User: How does this antibody Fv sit on its target, a winged helix-turn-helix domain-containing protein from uncultured Megasphaera sp.?

Starting design: VH: EVQLQESGPSLVKPSQTLSLTCSVTGDSVTRDYWSWIRKFPGNKLEYMGYINQLGLALYHPSLKSRISITRDTSKNQYYLQLNSVTTEDTATYYCASLENGVWGAGTTVTVSS VL: DIVLTQSPATLSVTPGDSVSLSCRASQSIDDYLHWYQQKSHESPRLLIKYATELESGIPSRFSGSGSGTDFTLSINSVETEDFGMYFCQQEYIQLYTFGGGTKLEIK

Target: RTRGEVLQQTTSYTIRDLTIDKEKFTVLRGQQPIALTPTEFNLLLVLASAPDRVFSRMQLVDKVQGGYGFEGYERTIDTHIRNLRKKLEPDPAHPTYILTVYGIGYKFNGGAHEES

Modelled complex:
Amino acid sequence: RTRGEVLQQTTSYTIRDLTIDKEKFTVLRGQQPIALTPTEFNLLLVLASAPDRVFSRMQLVDKVQGGYGFEGYERTIDTHIRNLRKKLEPDPAHPTYILTVYGIGYKFNGGAHEES
Amino acid sequence: EVQLQESGPSLVKPSQTLSLTCSVTGDSVTRDYWSWIRKFPGNKLEYMGYINQLGLALYHPSLKSRISITRDTSKNQYYLQLNSVTTEDTATYYCASLENGVWGAGTTVTVSS
Amino acid sequence: DIVLTQSPATLSVTPGDSVSLSCRASQSIDDYLHWYQQKSHESPRLLIKYATELESGIPSRFSGSGSGTDFTLSINSVETEDFGMYFCQQEYIQLYTFGGGTKLEIK
Repeated sequence: RTRGEVLQQTTSYTIRDLTIDKEKFTVLRGQQPIALTPTEFNLLLVLASAPDRVFSRMQLVDKVQGGYGFEGYERTIDTHIRNLRKKLEPDPAHPTYILTVYGIGYKFNGGAHEES
Repeated sequence: EVQLQESGPSLVKPSQTLSLTCSVTGDSVTRDYWSWIRKFPGNKLEYMGYINQLGLALYHPSLKSRISITRDTSKNQYYLQLNSVTTEDTATYYCASLENGVWGAGTTVTVSS
Repeated sequence: DIVLTQSPATLSVTPGDSVSLSCRASQSIDDYLHWYQQKSHESPRLLIKYATELESGIPSRFSGSGSGTDFTLSINSVETEDFGMYFCQQEYIQLYTFGGGTKLEIK
């Protein structure tokens, strides 16, 4: 009873095979470290924390870039997604983690990844 | 338009703590990552670290035992503390939003007895 | 740390000359290399991002090339306003590093 009351501190977050540590600013895919920029890391954290939720470009700007990027720098989100995919995806041309929802935005693929 | 302005002392004695403030206008300190960079005499730049939108900071390993980056969201400011300074910490200190490519004007800090 | 080595340390030219500034990384950083200009008593100004992408408002006489470990900033027909310091910066890992700089000065 007393043993069961110890709650584990949650500084890390696991989704699929990614382990994200918010305080150490680290990402592992399986056991492989993935080196990300601050914006790429924060983009991944936003998307992966709400799997399968579609975020518009403006929603992502609001969460990771601030107001200056908001007013006409939507291309900057697309650039950061491209760069995130280059580092995170085994094949960036056929992404399986960060998916484009055409005409709407981006989402993290939370449940339909291949088991191969 | 995002603007950043450093403020703080221009002269600090060895072994003391250097404290600098960056005042941010045109954006919230809660919505981006915010950097501190310094330029030594001789034009060498050093990235010191940043504070992200969650208030968590990442520091250069060589400074990790002496540095603290914090913020005050009500004042829309973020701060640099560098403990136990020596003459080798003499530099021009910049705050920056590197995501937006915007730097403060810089403040020169001399560490001298 | 990722070390960026810039050469030459100083480049003396006459307005109208074309020049190339070198930045070499100690490991591959793909195209995560940015170029800045800093004039005396001014803050750094972003010129080129991601090795080749010209920043908005920067004259087309500036261009960047390279990937991996070897990068070049080119200035076609240097103008008097171009003299100053030039730095490269890597964004491959979260703790950025800068090159030692190249001073572009009038001959």

Advisor: Numbering sequentially along each chain, VH Tyr50, Leu56 and Leu58 and VL Gln94 gather around target Phe25, while VH Tyr33 and VL Tyr96 meet target Pro38. Salt bridges join VH Arg31 to target Asp62 and VL Asp31 to target Lys86. All structures and binding changes here are computed predictions, not measurements.

User: What happens to predicted binding with serine in place of VH Arg31?

Advisor: It weakens. This CDR-H1 arginine pairs with target Asp62, rests against target Gly66 and shares a backbone hydrogen bond with target Gln65. Serine is short and uncharged, so losing the salt bridge is a likely cause, though the mutant cannot be placed reliably.

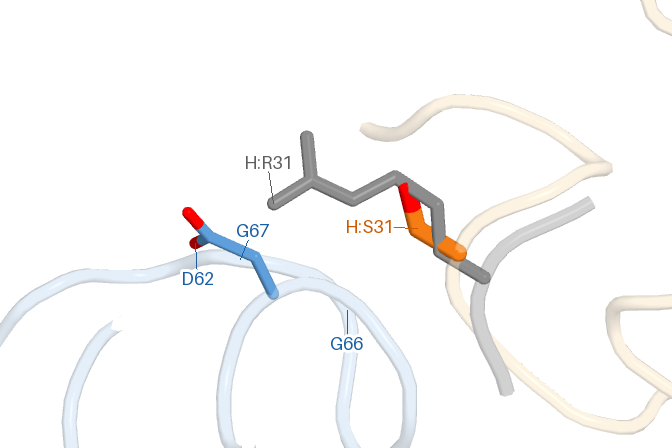
Serine in place of VH Arg31, with the old side chain gray, the new one orange and target Asp62, Gly66 and Gly67 blue. In every panel, a dashed line is a polar contact in that particular model; the text follows the consensus of the predictions, so the two can differ.

User: Is phenylalanine in place of VH Tyr33 expected to bind worse?

Advisor: Yes, worse. The tyrosine lies against target Pro38. Phenylalanine keeps the ring and drops only the hydroxyl, so that contact doesn't explain the result.

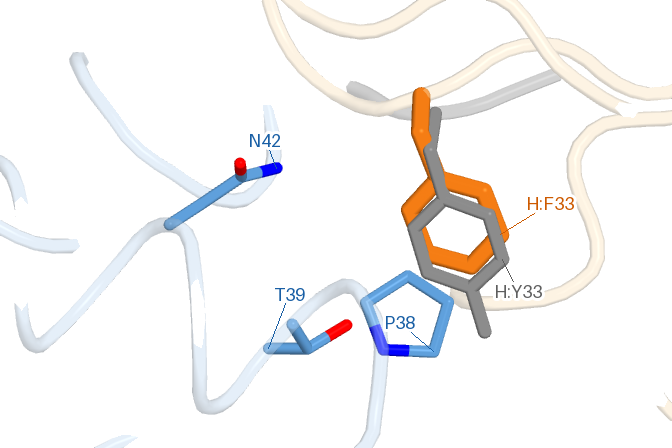
Phenylalanine in place of VH Tyr33, with target Pro38, Thr39 and Asn42.

User: Does modelled affinity fall with valine in place of VH Tyr50, glycine in place of VH Leu58, tryptophan in place of VL Tyr50 and serine in place of VL Tyr96?

Advisor: Yes, sharply. Both original VH residues cover target Phe25, VH Tyr50 and VL Tyr96 touch target Pro38, and VL Tyr50 hydrogen-bonds to target Asn83. The smaller side chains probably strip away hydrophobic packing, but no single mutation can be blamed.

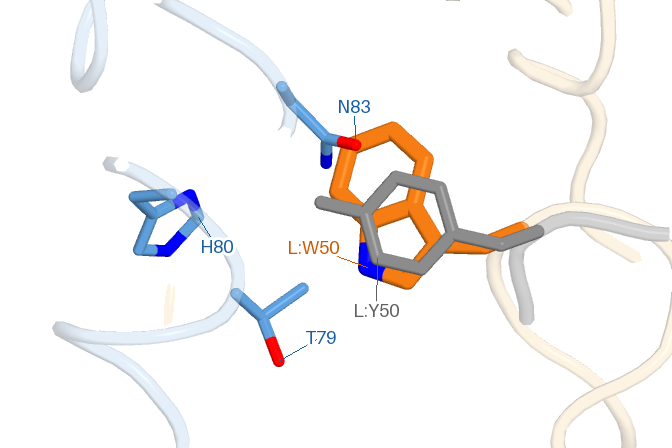
Tryptophan in place of VL Tyr50, overlaid on the earlier pose with target Thr79, His80 and Asn83.

User: Label histidine in place of VH Arg31 plus isoleucine in place of VL Gln94 as a predicted gain, loss or neutral.

Advisor: A large loss. The CDR-L3 glutamine hydrogen-bonds to the backbone of target Phe25, which isoleucine's side chain cannot do. Histidine, shorter than arginine and mostly neutral, is probably also a poor partner for target Asp62.

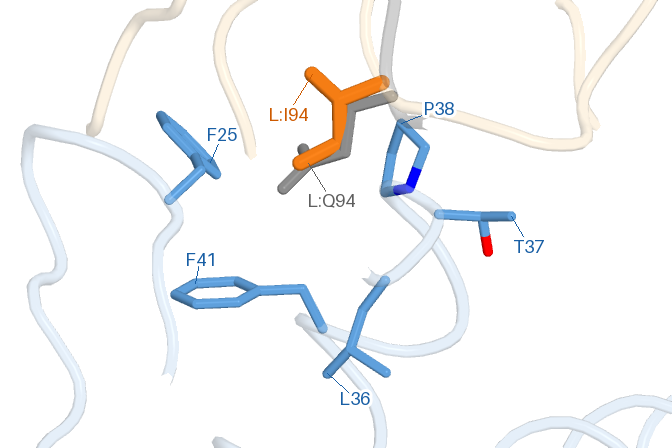
Isoleucine in place of VL Gln94, with target Phe25, Leu36, Thr37, Pro38 and Phe41.

User: What happens with aspartate in place of both VL Tyr50 and VL Glu91?

Advisor: Predicted binding gets much weaker. The tyrosine bonds to target Asn83 and the glutamate leans on target Thr37. Aspartate is shorter than either and may reach neither partner.

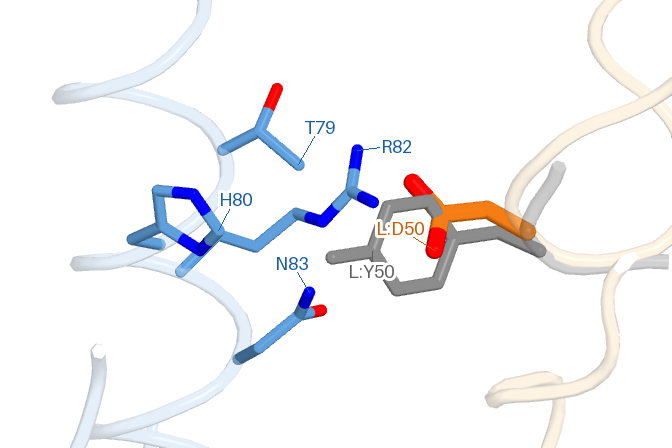
Aspartate in place of VL Tyr50, overlaid on the earlier pose with target Thr79, His80, Arg82 and Asn83.

User: Is aspartate in place of VL Glu53 predicted to bind worse?

Advisor: Yes, worse. This CDR-L2 glutamate only grazes target Arg82. Shortening it might weaken a charge attraction, but so faint a contact explains little.

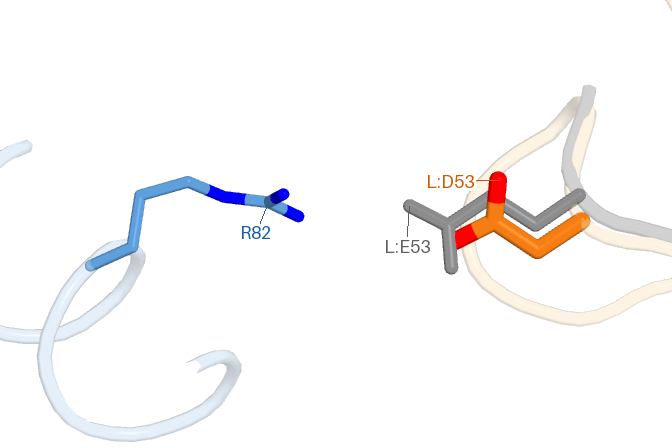
Aspartate in place of VL Glu53, overlaid on the earlier pose with target Arg82.

User: Is predicted affinity lost with serine in place of both VH Ala57 and VH Asn100, alanine in place of VH Leu58 and threonine in place of VL Ile93?

Advisor: Yes, a great deal. Of these, only VH Leu58 makes substantial contact, against target Phe25. Trimming it may uncover that ring, although the other mutations could contribute.

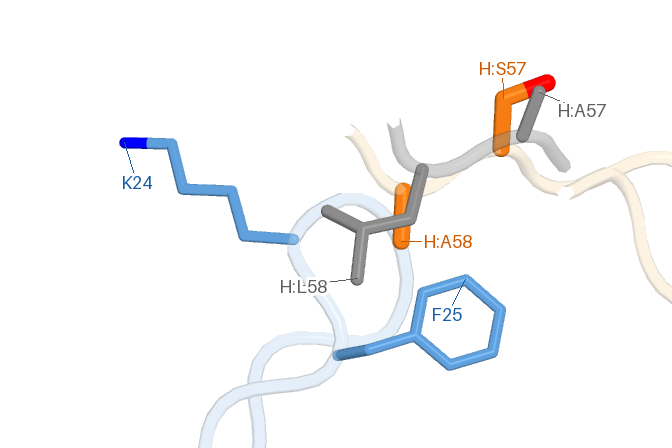
Alanine in place of VH Leu58 and serine in place of VH Ala57, with target Lys24 and Phe25.

User: Gain, loss or neutral for this VH mutant: phenylalanine in place of Tyr33, threonine in place of Tyr50, leucine in place of Asn52 and glutamate in place of Leu56?

Advisor: A large predicted loss. Together the original residues cover target Phe25 and Pro38. Removing a ring and introducing a charge plausibly disrupts that nonpolar fit, even with target Lys22 beside VH Leu56.

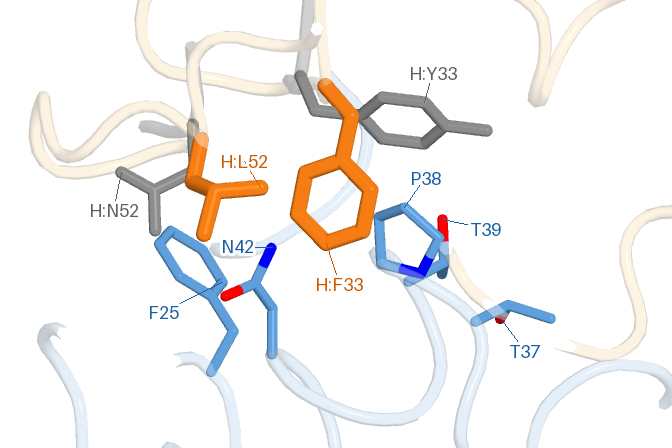
Phenylalanine in place of VH Tyr33 and leucine in place of VH Asn52, overlaid on the earlier pose with target Phe25, Thr37, Pro38, Thr39 and Asn42.

User: What if we put tyrosine in place of VH Arg31 and asparagine in place of VH Gln53?

Advisor: Modelled binding drops steeply. Tyrosine cannot form the salt bridge to target Asp62, and asparagine may be too short to keep glutamine's hydrogen bond to target Asn42. The starting design is still the current lead.

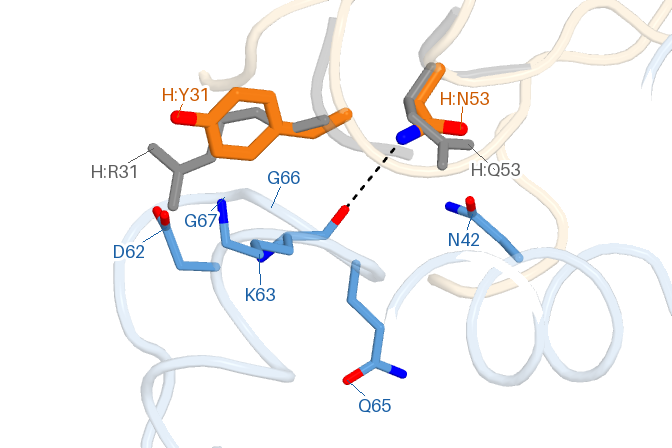
Tyrosine in place of VH Arg31 and asparagine in place of VH Gln53, with target Asn42, Asp62, Lys63 and Gln65.

User: Is a mutant with serine in place of VH Ala57 and threonine in place of VL Ile93 expected to bind worse?

Advisor: No, better, and it becomes the current lead. Both positions stay peripheral: VH Ser57 brushes target Phe25, and VL Thr93 skims target Leu36 and Pro38 where isoleucine skimmed Ala35 and Leu36. VH Arg31 gains packing against target Asp62, but the cause is unclear. Since this pair fares badly alongside VH Ala58 and Ser100, one or both of those likely account for that earlier loss.

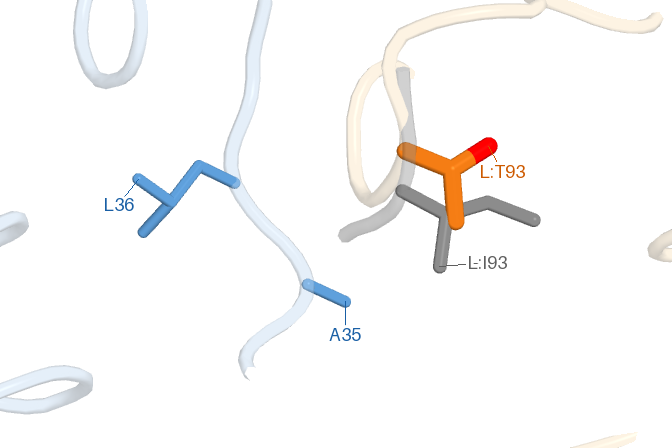
Threonine in place of VL Ile93, with target Ala35 and Leu36.

User: Does computed affinity fall with glutamate in place of VH Asp32, leucine in place of VH Ser57 and arginine in place of both VH Asn100 and VL Tyr96?

Advisor: Yes, it falls. In the current lead, VH Asp32 rests on target Gln65, and VH Asn100 hydrogen-bonds to that residue's backbone and to target Tyr73. Their replacements hardly reach the target, though VL Arg96 still meets target Pro38. The Fv shifts, and VH Asp27 lets go of target Gly66 and Gly67. New hydrogen bonds to the target backbone apparently don't compensate.

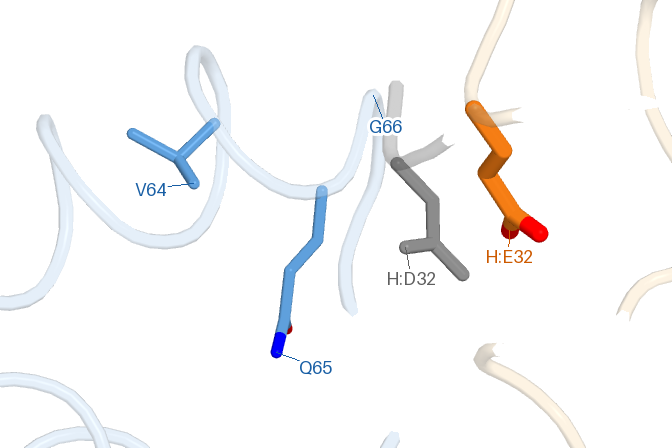
Glutamate in place of VH Asp32, with target Val64, Gln65 and Gly66.

User: How would you label phenylalanine in place of VH Tyr33 with serine in place of VH Asn100?

Advisor: A large predicted loss. Serine may forfeit the CDR-H3 asparagine's bonds to target Gln65 and Tyr73, while phenylalanine could still cover target Pro38. Without a dependable structure, that remains tentative.

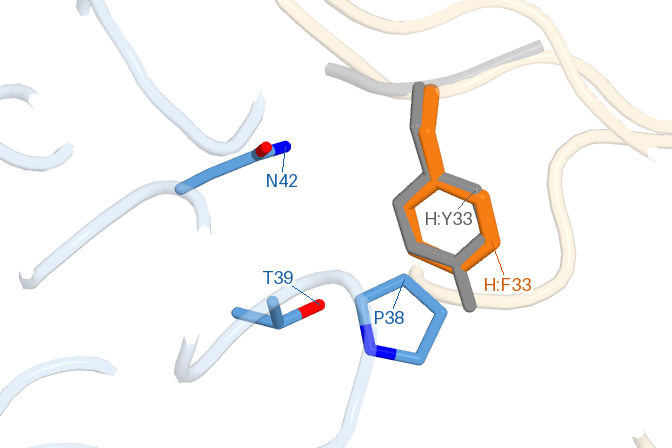
Phenylalanine in place of VH Tyr33, shown with target Pro38, Thr39 and Asn42.

User: What happens with those same two mutations plus aspartate in place of VH Ser57 and proline in place of VL Tyr96?

Advisor: Predicted binding improves, and all four enter the current lead. The Fv repositions, with VH Phe33 touching target Asn42 as well as Pro38, and VH Ser100 trading asparagine's bonds for contact with target Tyr68. VH Gln53 gains hydrogen bonds to target Asn42 and the Val64 backbone, and VH Leu54 reaches target Leu45, while VH Asp27 releases target Gly66 and Gly67.

VH Asp57 only grazes target Phe25, and VL Pro96 gives up the contact with target Pro38. Yet adding them reverses the previous outcome, perhaps by favoring the new pose.

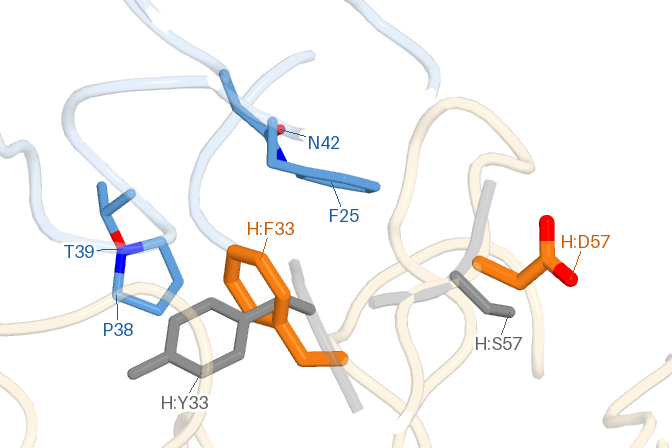
Phenylalanine in place of VH Tyr33 and aspartate in place of VH Ser57, with target Phe25, Pro38, Thr39 and Asn42.

User: Is arginine in place of VH Leu54 with isoleucine in place of VL Gln94 predicted to bind worse?

Advisor: Yes, far worse. The leucine now lies along a target helix at Asn42, Leu45 and Val46, a largely nonpolar spot for a charge. The glutamine touches target Phe25 and Phe41 and bonds to the backbone of target Leu36 and Thr37, a job for a polar side chain. Either mismatch could be responsible.

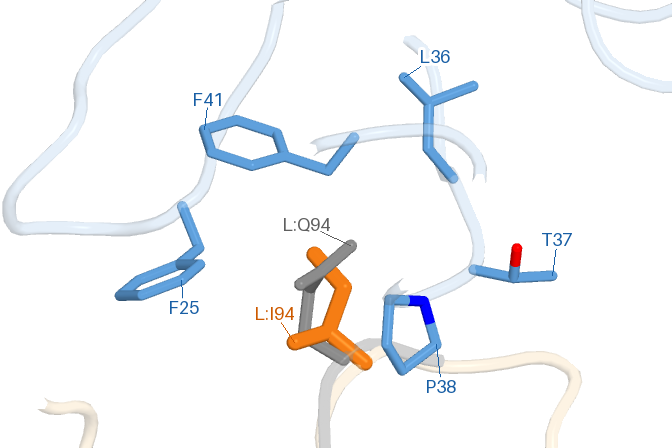
Isoleucine in place of VL Gln94, overlaid on the earlier pose with target Phe25, Leu36, Thr37, Pro38 and Phe41.

User: Is modelled affinity lost with asparagine in place of VH Leu56, threonine in place of VL Lys49 and serine in place of both VL Tyr50 and VL Gln94?

Advisor: Yes, heavily. VH Leu56 covers target Lys22 and Phe25, the framework residue VL Lys49 meets target Tyr73, and VL Tyr50 lies against target Arg75. Small polar replacements probably thin this packing, and VL Ser94 may fall short of the target backbone.

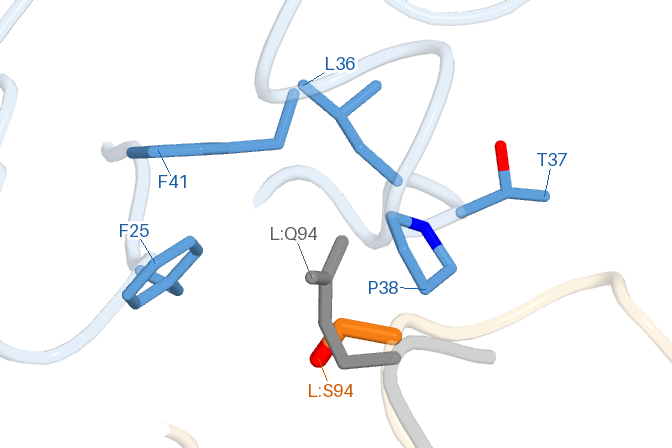
Serine in place of VL Gln94, with target Phe25, Leu36, Thr37, Pro38 and Phe41.

User: Gain, loss or neutral for asparagine in place of both VH Leu54 and VH Glu99?

Advisor: A large computed loss. The CDR-H3 glutamate hydrogen-bonds to target Thr39 and touches target Gln65 and Tyr68. Asparagine has less reach there, and is more polar than leucine against target Leu45 and Val46. Both changes may matter.

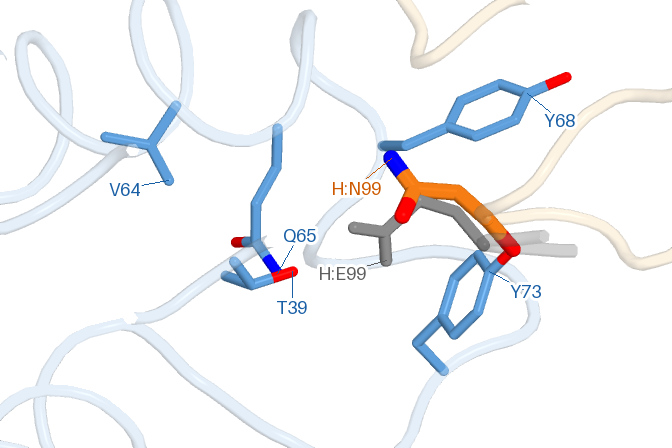
Asparagine in place of VH Glu99, with target Thr39, Val64, Gln65, Tyr68 and Tyr73.

User: What does serine in place of VH Leu54 do alone?

Advisor: Predicted binding gets much weaker. This isolates the CDR-H2 leucine that lies on target Asn42, Leu45 and Val46. That patch seems to need a hydrophobic partner, which also fits the arginine and asparagine mutants.

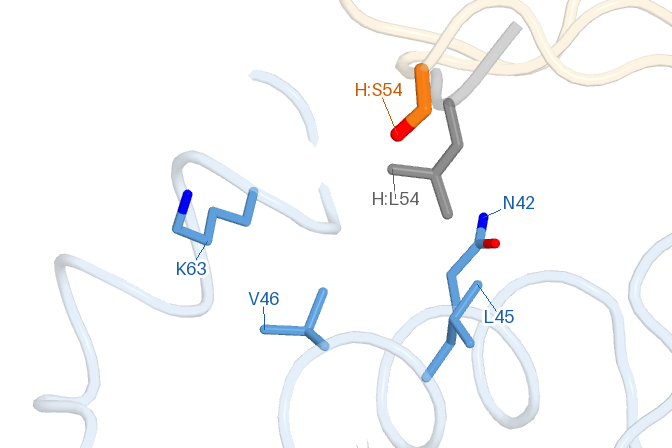
Serine in place of VH Leu54, with target Asn42, Leu45, Val46 and Lys63.

User: Is arginine in place of VH Trp34 expected to bind worse?

Advisor: No, better, so it joins the current lead. Neither residue holds a consistent contact with the target, and packing is lost between VH Phe33 and target Asn42 and between VH Glu99 and target Gln65. The contacts don't explain the gain. This position usually faces into the antibody domain, so folding would be worth checking.

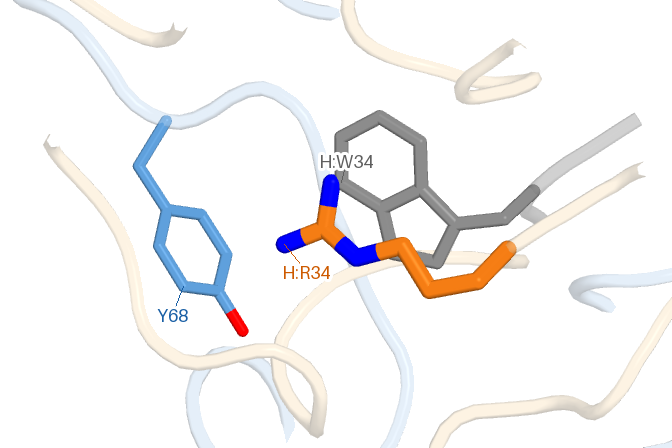
Arginine in place of VH Trp34, with target Tyr68.

User: Which design comes out best overall?

Advisor: This one: VH: EVQLQESGPSLVKPSQTLSLTCSVTGDSVTRDFRSWIRKFPGNKLEYMGYINQLGLDLYHPSLKSRISITRDTSKNQYYLQLNSVTTEDTATYYCASLESGVWGAGTTVTVSS VL: DIVLTQSPATLSVTPGDSVSLSCRASQSIDDYLHWYQQKSHESPRLLIKYATELESGIPSRFSGSGSGTDFTLSINSVETEDFGMYFCQQEYTQLPTFGGGTKLEIK

It carries VH Phe33, Arg34, Asp57 and Ser100 with VL Thr93 and Pro96, and is predicted to bind far better than the start.

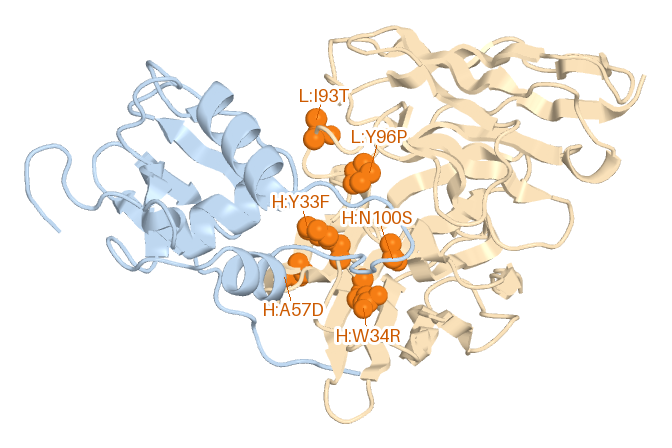
The final complex, with the target pale blue, the binder pale orange and side chains that differ from the start as orange spheres.

User: What does this target want from a binder?

Advisor: The predictions favor hydrophobic cover at its nonpolar patches: VH Leu54 by target Val46, VH Leu56 and Leu58 on target Phe25, and an aromatic ring at VH position 33 on target Pro38. Around these they favor long polar side chains, with VH Arg31 pairing with target Asp62, VH Gln53 bonding to target Asn42, and VL Gln94 reaching the backbone of target Leu36 and Thr37. In the final model, VL Asp31 and Lys49 also form salt bridges with target Arg75 and Glu74, respectively.

The evidence is most direct for VH Leu54 and Arg31, each changed alone. The predictions argue against removing that arginine's charge, making the leucines small or polar, or replacing VL Gln94 or either chain's Tyr50. The gains come mostly from mutations with little direct contact, and a pair that fares badly alone can be part of a better design, so combinations are best judged whole.